Engineer: What is the target, and where does the antibody meet it?

Analyst: It is a Lactobacillaceae protein with an N-terminal domain like that of the restriction protein Mrr, and our sequence may be just one domain. The site spans several helices and neighboring loops. Every structure here is predicted, and the binding verdicts are computed from those models rather than measured.

Engineer: The target sequence is: MFDYTTATRDQKEEFLQDKILICLQATKQPMTNAQIREYLLKHVDELPANVTKLTTSKKGSVYSDFQIRVNMSITSLYKGGLVDHPKRGVTELTQLGKSINLNTGRKHMHKLIVEGWQK

The starting antibody Fv is: VH: QVQLVQSGGGVVQPRRSLRLSCAASGFTFSNYFMHWVRQAPGKGLEWVAVIWDDGSSTYYADSVKGRFTVSRDNSKNTLYLQMNSLRAEDTSVYYCARGEYYFDGGSLKGLYFDTWGQGTLVTVSS VL: QPVLTQPPSASGSPGQRVTISCSGSSSNIGSSSFNWYQQLPGTAPKLLIYSNNKRPSGVPDRFSGSKSGTSASLAISGLQSEDEAVYYCAADDDSDNSFEVFGGGTKLTVL

In silico complex, binder last:
């Protein structure tokens, strides 16, 4: 069972990449970043009940870590060619993203993401 | 060759505004997150702001949040920092920096700045 | 509370080996890669080491980085007068919204 609370930032983002892909495959429609976050909060049991609680940094800044992790995860899917942005702040699957089965295609997806960031 | 060339610094009075520019060349600017980092005279480096490659999101250090706005024009390969309500403690050399990423085993393991602008001095003096 | 702690200064003679330390925590060096930047007097910082121990093109192999647990180290062998600079460690920190946190810097003096 994935423990989101104790996960590192990279582990959280890899977990969220999978869940965001599943979200877009299930809803079959373009979604805003807020709509994606709402879907994840409703359907992803591994997310703690307080995941959206604002974080106070050591310097006293207040921010939403969950928002940053989701935004970075969406960027990774975009870099990998799995999603597109028909307009700013909106995300939809590409044909490639529609075709990925995470049970068999996760390694291929992660390779595409790494290659996309390194372009 | 990858290059970041900065402009727009100077001496300004407190509570005034200044806009910094950073012109990129030698790479596909729209593929990169861009950052601002500053250094007060005789002091260390402080991260200031980031903007996403498509400009969709921005984040700021607490010390500048609400006063500074980072923006980019991907059609002009240019990054901007709008600095409003300037204070004496904002006196620094401001650097733009290109963010690059390292992966290990398919996981994002780090962000680093592989290219820096030459720096632009901003002095806030009454 | 500093996130990354470096000694404020270090020194060595030409030809010697110098090591600069950087102490962090599980929320930064312990969970992500770290970097070193070199800042020569009057110039912009320059990437020296990325991803713990990798050198960008043009950085000689006498510069090496290493990581152990929550601590990082920069080693400079065959010290040269042009190595006189300030060296900053840097990493991502899970407990901070900053995209990069820097150590306070170590001023290296070459005798």
């Amino acid at each position: 069972m994935f423990d989101y609370t104790t996960a590192t930032r990279d582990q959280k983002e890899e977990f969220l990449q999978d869940k965001i892909l599943i979200c877009l495959q299930a809803t079959k429609q373009p979604m805003t970043n807020a709509q994606i976050r709402e879907y994840l909060l409703k359907h992803v049991d591994e997310l703690p009940a307080n995941v959206t609680k604002l974080t106070t940094s050591k310097k006293g800044s207040v921010y939403s870590d969950f928002q940053i992790r989701v935004n970075m995860s969406i960027t990774s899917l975009y870099k990998g060619g799995l999603v597109d942005h028909p307009k700013r702040g909106v995300t939809e699957l590409t044909q490639l993203g529609k075709s990925i089965n995470l049970n068999t295609g996760r390694k291929h997806m992660h390779k595409l993401i790494v290659e996309g960031w390194q372009k | 060759q990858v290059q970041l060339v900065q402009s727009g610094g100077g001496v300004v009075q407190p509570r005034r505004s200044l806009r910094l520019s950073c012109a990129a060349s030698g790479f596909t600017f729209s593929n990169y997150f861009m950052h601002w980092v500053r250094q007060a005279p005789g002091k260390g480096l402080e991260w200031v702001a980031v903007i996403w490659d498509d400009g969709s999101s921005t984040y700021y250090a607490d010390s500048v949040k609400g006063r500074f706005t980072v923006s980019r024009d991907n059609s002009k390969n240019t990054l901007y920092l709008q600095m409003n309500s300037l204070r004496a403690e904002d006196t620094s050399v401001y650097y733009c920096a290109r963010g690059e990423y390292y992966f290990d085993g398919g996981s994002l393991k780090g962000l680093y700045f592989d290219t820096w602008g030459q720096g632009t001095l901003v002095t806030v003096s009454s | 509370q500093p996130v990354l702690t470096q000694p404020p200064s270090a020194s060595g003679s030409p030809g010697q080996r110098v090591t600069i330390s950087c102490s962090g925590s599980s929320s930064n060096i312990g969970s992500s890669s770290f970097n070193w930047y070199q800042q020569l007097p009057g110039t912009a910082p320059k990437l020296l080491i990325y991803s713990n121990n990798k050198r960008p093109s043009g950085v000689p192999d006498r510069f090496s980085g290493s990581k152990s647990g929550t601590s990082a180290s920069l080693a400079i062998s065959g010290l040269q007068s042009e190595d006189e600079a300030v060296y900053y460690c840097a990493a991502d920190d899970d407990s901070d919204n900053s995209f990069e946190v820097f150590g306070g810097g170590t001023k290296l003096t070459v005798l």

Numbering is sequential along each chain, with no antibody scheme. Which binds more strongly, the parent sequence or heavy D54W?

Analyst: The parent, by a wide predicted margin. Heavy Asp54, in CDR-H2, hydrogen-bonds through its backbone to target Arg88. The mutant has no reliable placement, so its contacts are unknown. A bulky indole may crowd this turn and disturb that bond.

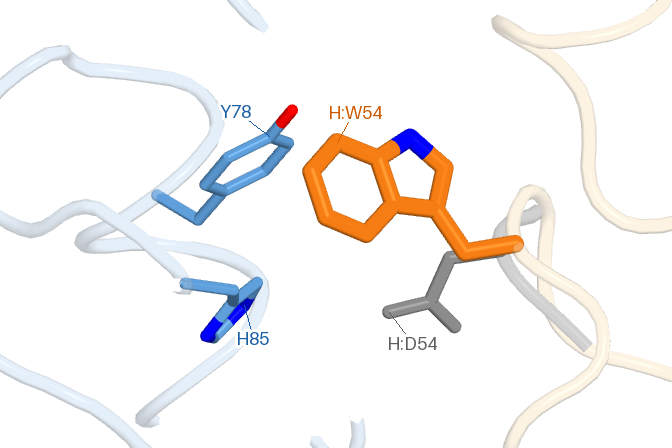
Heavy D54W on the parent's pose near target Tyr78 and His85, with the old side chain gray, the new one orange and target residues blue, as in all close-ups. The close-ups each come from a single predicted structure, whose polar contacts are dashed; the description keeps to bonds found in a majority of the models.

Engineer: Is binding diminished in heavy S57K?

Analyst: Yes, greatly, in the prediction. Heavy Ser57, also in CDR-H2, only grazes target Asn71, and the lysine mutant cannot be positioned with confidence. There may be too little room for a long, charged side chain.

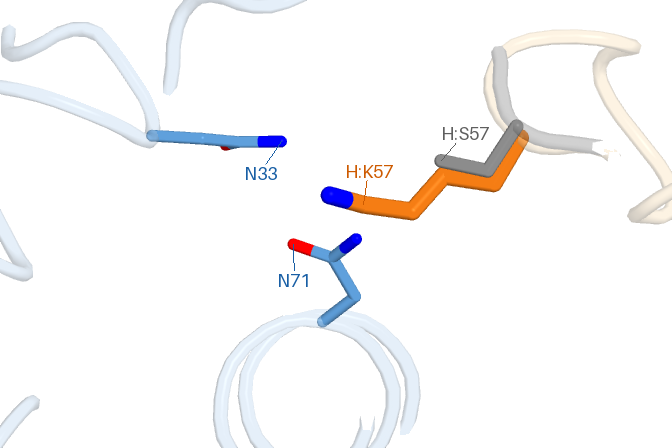
Heavy S57K laid onto the parent's pose, with target Asn33 and Asn71.

Engineer: Does heavy Y59W reduce the hold on the target?

Analyst: Yes, the modelled hold is weaker. Heavy Tyr59 in CDR-H2 rests against target Ile68. Tryptophan stays aromatic but is larger and lacks the hydroxyl. Its pose is uncertain, so a poorer fit is only an inference.

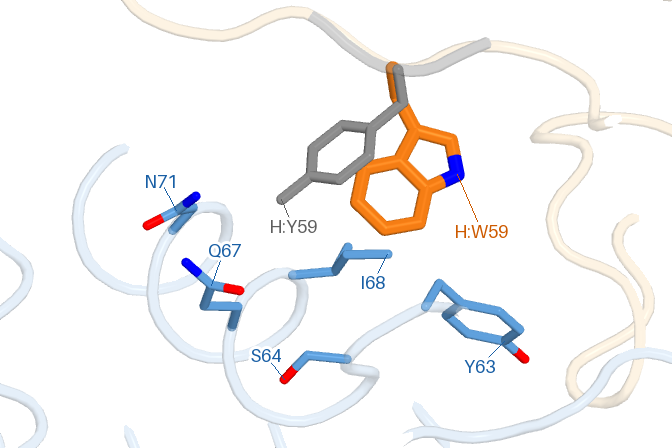
Heavy Y59W laid onto the parent's pose, with target Tyr63, Ser64, Gln67, Ile68 and Asn71.

Engineer: Does binding get worse or better with heavy L108F?

Analyst: Worse, the models suggest. Heavy Leu108 in CDR-H3 lightly brushes target Asp10, Glu13 and Met72. No dependable pose emerges for the mutant; a rigid ring may fit badly beside this partly acidic surface.

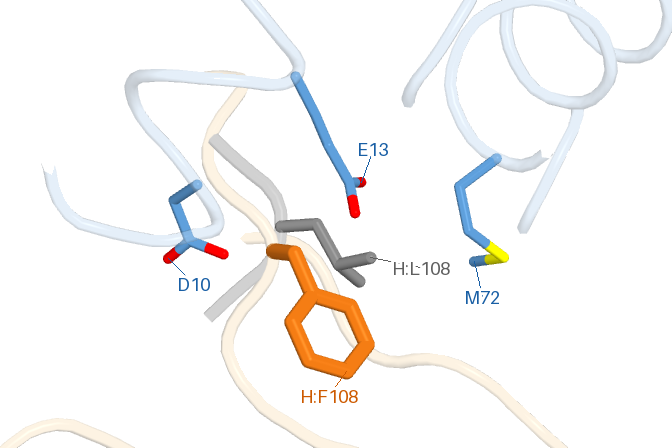
Heavy L108F with target Asp10, Glu13 and Met72.

Engineer: What does light N97G do to binding?

Analyst: Improvement, as predicted. Light Asn97 in CDR-L3 hydrogen-bonds to target Ser61 and leans on Tyr63, whereas glycine keeps no consistent contact. The contacts therefore don't explain the gain, though glycine may let the loop relax. This mutant becomes the parent sequence.

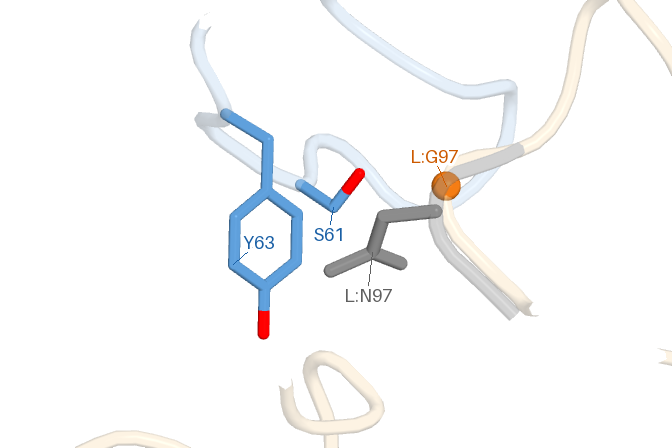
Light N97G with target Ser61 and Tyr63.

Engineer: How does heavy S107K rank against that parent?

Analyst: The parent is predicted to bind far more strongly. Heavy Ser107 in CDR-H3 sits against target Asp10 and hydrogen-bonds to Glu14. Lysine might seem suited to those acids, but the mutant finds no convincing pose. Size may matter more here than charge.

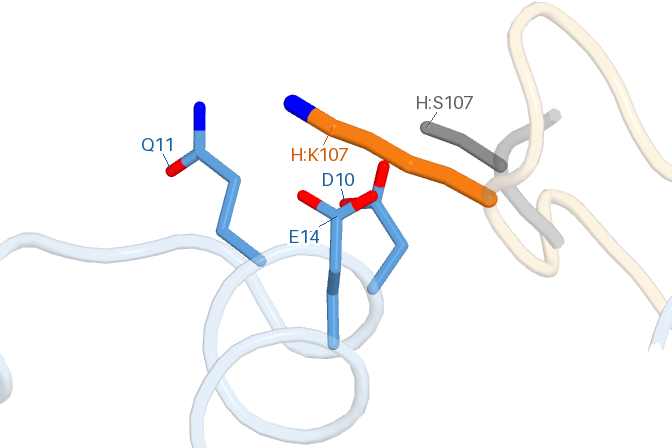
Heavy S107K with target Asp10, Gln11 and Glu14.

Engineer: Is binding diminished in heavy S107F?

Analyst: Yes, the computed loss is large, again without a trustworthy pose. Phenylalanine cannot supply serine's hydroxyl bond to target Glu14. Since charged and nonpolar replacements both fare badly, the position probably wants something small and polar.

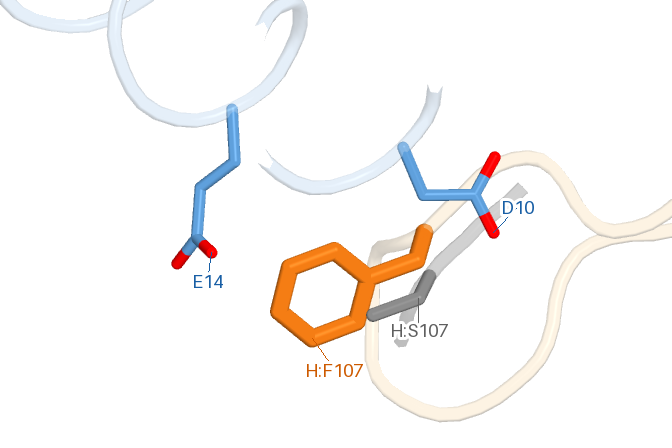
Heavy S107F with target Asp10 and Glu14.

Engineer: Does light D96L loosen the hold?

Analyst: Yes, the predicted hold is reduced. Light Asp96 in CDR-L3 makes only glancing contact with target Arg9, and the mutant's placement is unresolved. Leucine removes a negative charge near that arginine and may be poorly suited to a polar loop.

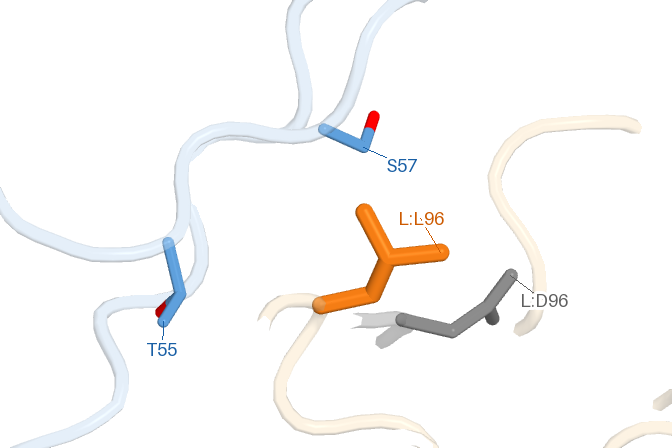
Light D96L with target Thr55 and Ser57.

Engineer: Is heavy Y59K worse or better for binding?

Analyst: Much worse, by the prediction. In this parent, heavy Tyr59 lies against both target Tyr63 and Ile68. The lysine mutant yields no reliable pose. Together with the tryptophan result, this suggests the patch prefers a ring of tyrosine's size and shape.

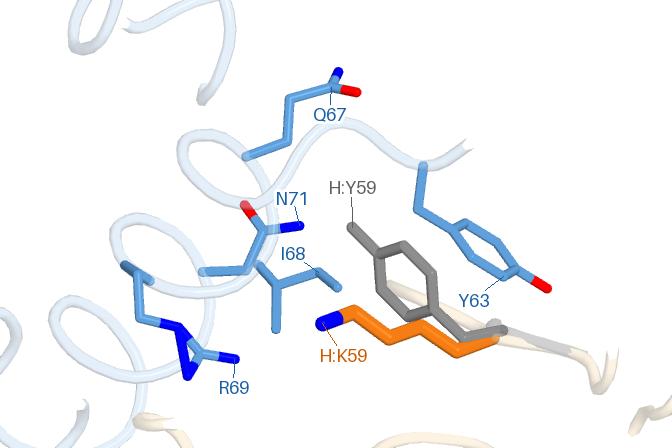
Heavy Y59K laid onto the parent's pose, with target Tyr63, Gln67, Ile68, Arg69 and Asn71.

Engineer: What is the binding consequence of heavy G106S?

Analyst: Improvement, and a large one in the models. Heavy Gly106 in CDR-H3 just skims target Glu14 and Val114, and serine has no lasting contact of its own. Instead, the pose shifts. Heavy Lys109 gains a backbone hydrogen bond to target Asp10, a salt bridge with Glu13 and packing against Trp117.

Three contacts go: heavy Phe33 with target Trp117, the salt bridge from heavy Asp53 to target Lys79, and the backbone bond from heavy Gly55 to target Arg88. Serine, being less flexible than glycine, may favor a loop shape that seats heavy Lys109 better. The parent sequence now carries this change along with light N97G.

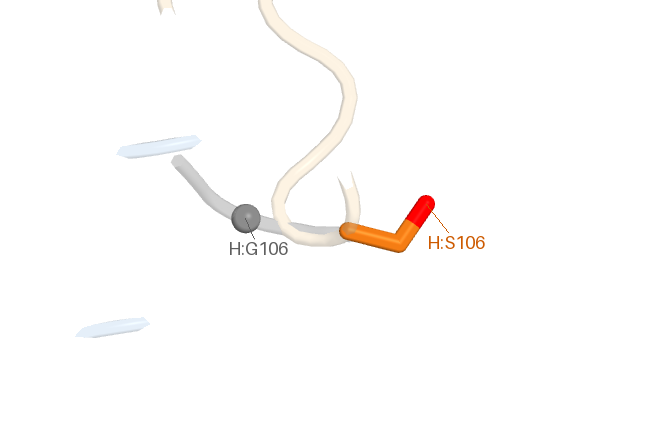
Heavy G106S with the earlier binder laid onto the new pose, where no target residue is close enough to draw.

Engineer: On this parent, which binds more strongly, light D96L or the unchanged sequence?

Analyst: The unchanged sequence, and by far in the prediction. Light Asp96 now brushes target Thr56, while leucine makes no stable contact. The bridge from heavy Asp53 to target Lys79 returns without rescuing the mutant. The contacts leave the loss unexplained, but leucine's decline on both parents hints that aspartate supports the loop's shape or solvation.

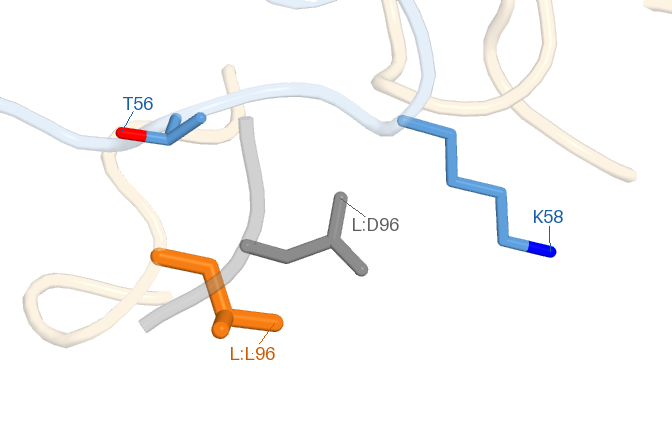
Light D96L with target Thr56 and Lys58.

Engineer: Is binding diminished in heavy W52P?

Analyst: Yes, it is expected to fall sharply. Heavy Trp52 in CDR-H2 covers target Asn71 and Met72 and hydrogen-bonds to Thr75. The mutant has no credible pose. Proline offers neither the broad ring nor its hydrogen-bond donor, and may also distort the backbone.

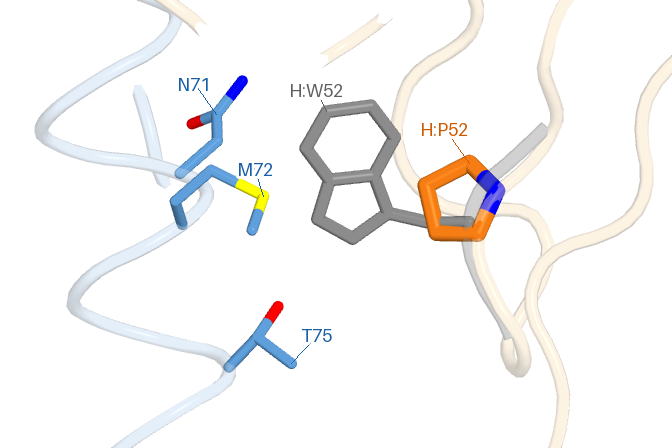
Heavy W52P laid onto the parent's pose, with target Asn71, Met72 and Thr75.

Engineer: Does heavy G105S reduce the hold?

Analyst: Yes, the modelled hold is much weaker. Heavy Gly105 in CDR-H3 only just reaches target Val114. Serine keeps no regular contact, and the pose moves. This position may need backbone angles that favor glycine, even though its neighbor benefits from the same substitution.

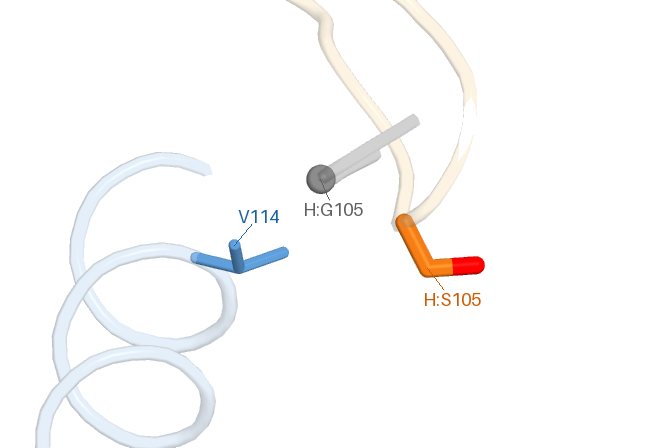
Heavy G105S with target Val114.

Engineer: Does heavy S56N make binding worse or better?

Analyst: Far worse, the prediction says. Heavy Ser56 in CDR-H2 lightly touches target Asn33, Arg88 and Gly89, and asparagine presses more closely on the last two. Heavy Gly55 regains its backbone bond to target Arg88, heavy Lys65 bonds to the backbone of target Val62, and light Asp96 meets target Ser57.

However, heavy Asp54 loses its backbone bond to target Arg88, while heavy Tyr59 and Tyr60 lose their packing and backbone bond, respectively, to target Tyr63. The larger side chain may nudge CDR-H2 away from more valuable contacts.

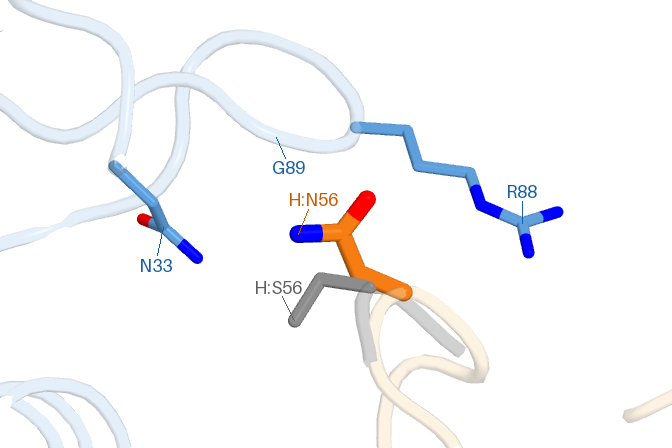
Heavy S56N with target Asn33, Arg88 and Gly89.

Engineer: What does heavy W52L do to binding?

Analyst: Decline, predicted to be steep. Leucine is hydrophobic, but it cannot match tryptophan's coverage of target Asn71 and Met72 or its bond to Thr75, and no firm pose emerges. Both replacements point to a need for the indole itself.

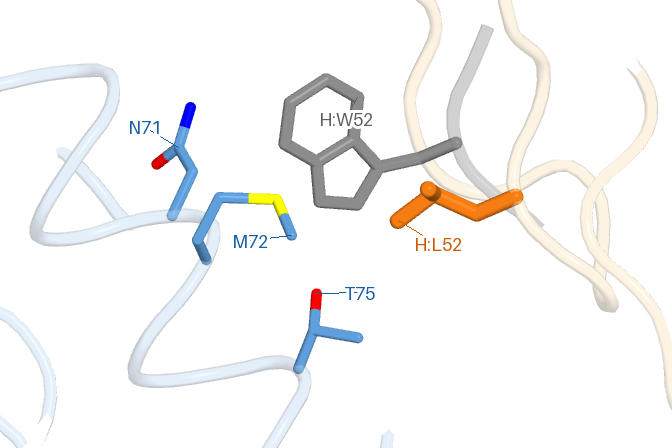
Heavy W52L with target Asn71, Met72 and Thr75.

Engineer: Which design comes out best overall?

Analyst: The one with light N97G/heavy G106S. It is predicted to bind far better than the start, with moderate confidence in its interface.

Its sequence is: VH: QVQLVQSGGGVVQPRRSLRLSCAASGFTFSNYFMHWVRQAPGKGLEWVAVIWDDGSSTYYADSVKGRFTVSRDNSKNTLYLQMNSLRAEDTSVYYCARGEYYFDGSSLKGLYFDTWGQGTLVTVSS VL: QPVLTQPPSASGSPGQRVTISCSGSSSNIGSSSFNWYQQLPGTAPKLLIYSNNKRPSGVPDRFSGSKSGTSASLAISGLQSEDEAVYYCAADDDSDGSFEVFGGGTKLTVL

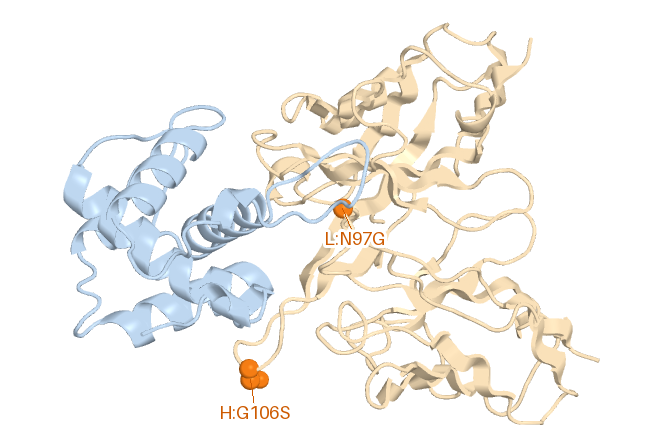
The whole final complex, with the target pale blue, the binder pale orange and side chains that differ from the start shown as orange spheres.

Engineer: What does this target want from a binder?

Analyst: The predictions favor aromatic side chains over its helices. Heavy Trp52 and Phe33 share target Met72 and Thr75. Heavy Tyr59 covers target Tyr63 and Ile68 and, like heavy Ser57, hydrogen-bonds to target Asn71. Heavy Tyr101 and Phe103 pack against target Trp117. Of these aromatics, only Trp52 and Tyr59 are probed by changes.

Complementary charges complete the interface: heavy Lys109 pairs with target Asp10 and Glu13, and light Asp92 with target Arg9. Backbone bonds link heavy Asn31, Asp54 and Tyr60 to target Lys79, Arg88 and Tyr63, respectively, and light Gly97 to target Thr56.

In the loops, the models favor glycine at light 97 and heavy 105, serine at heavy 106 and aspartate at light 96. They disfavor replacing heavy Trp52 or Tyr59, and adding bulk at heavy 54, 56, 57, 107 or 108, even where the new charge looks complementary or the side chain makes closer contact.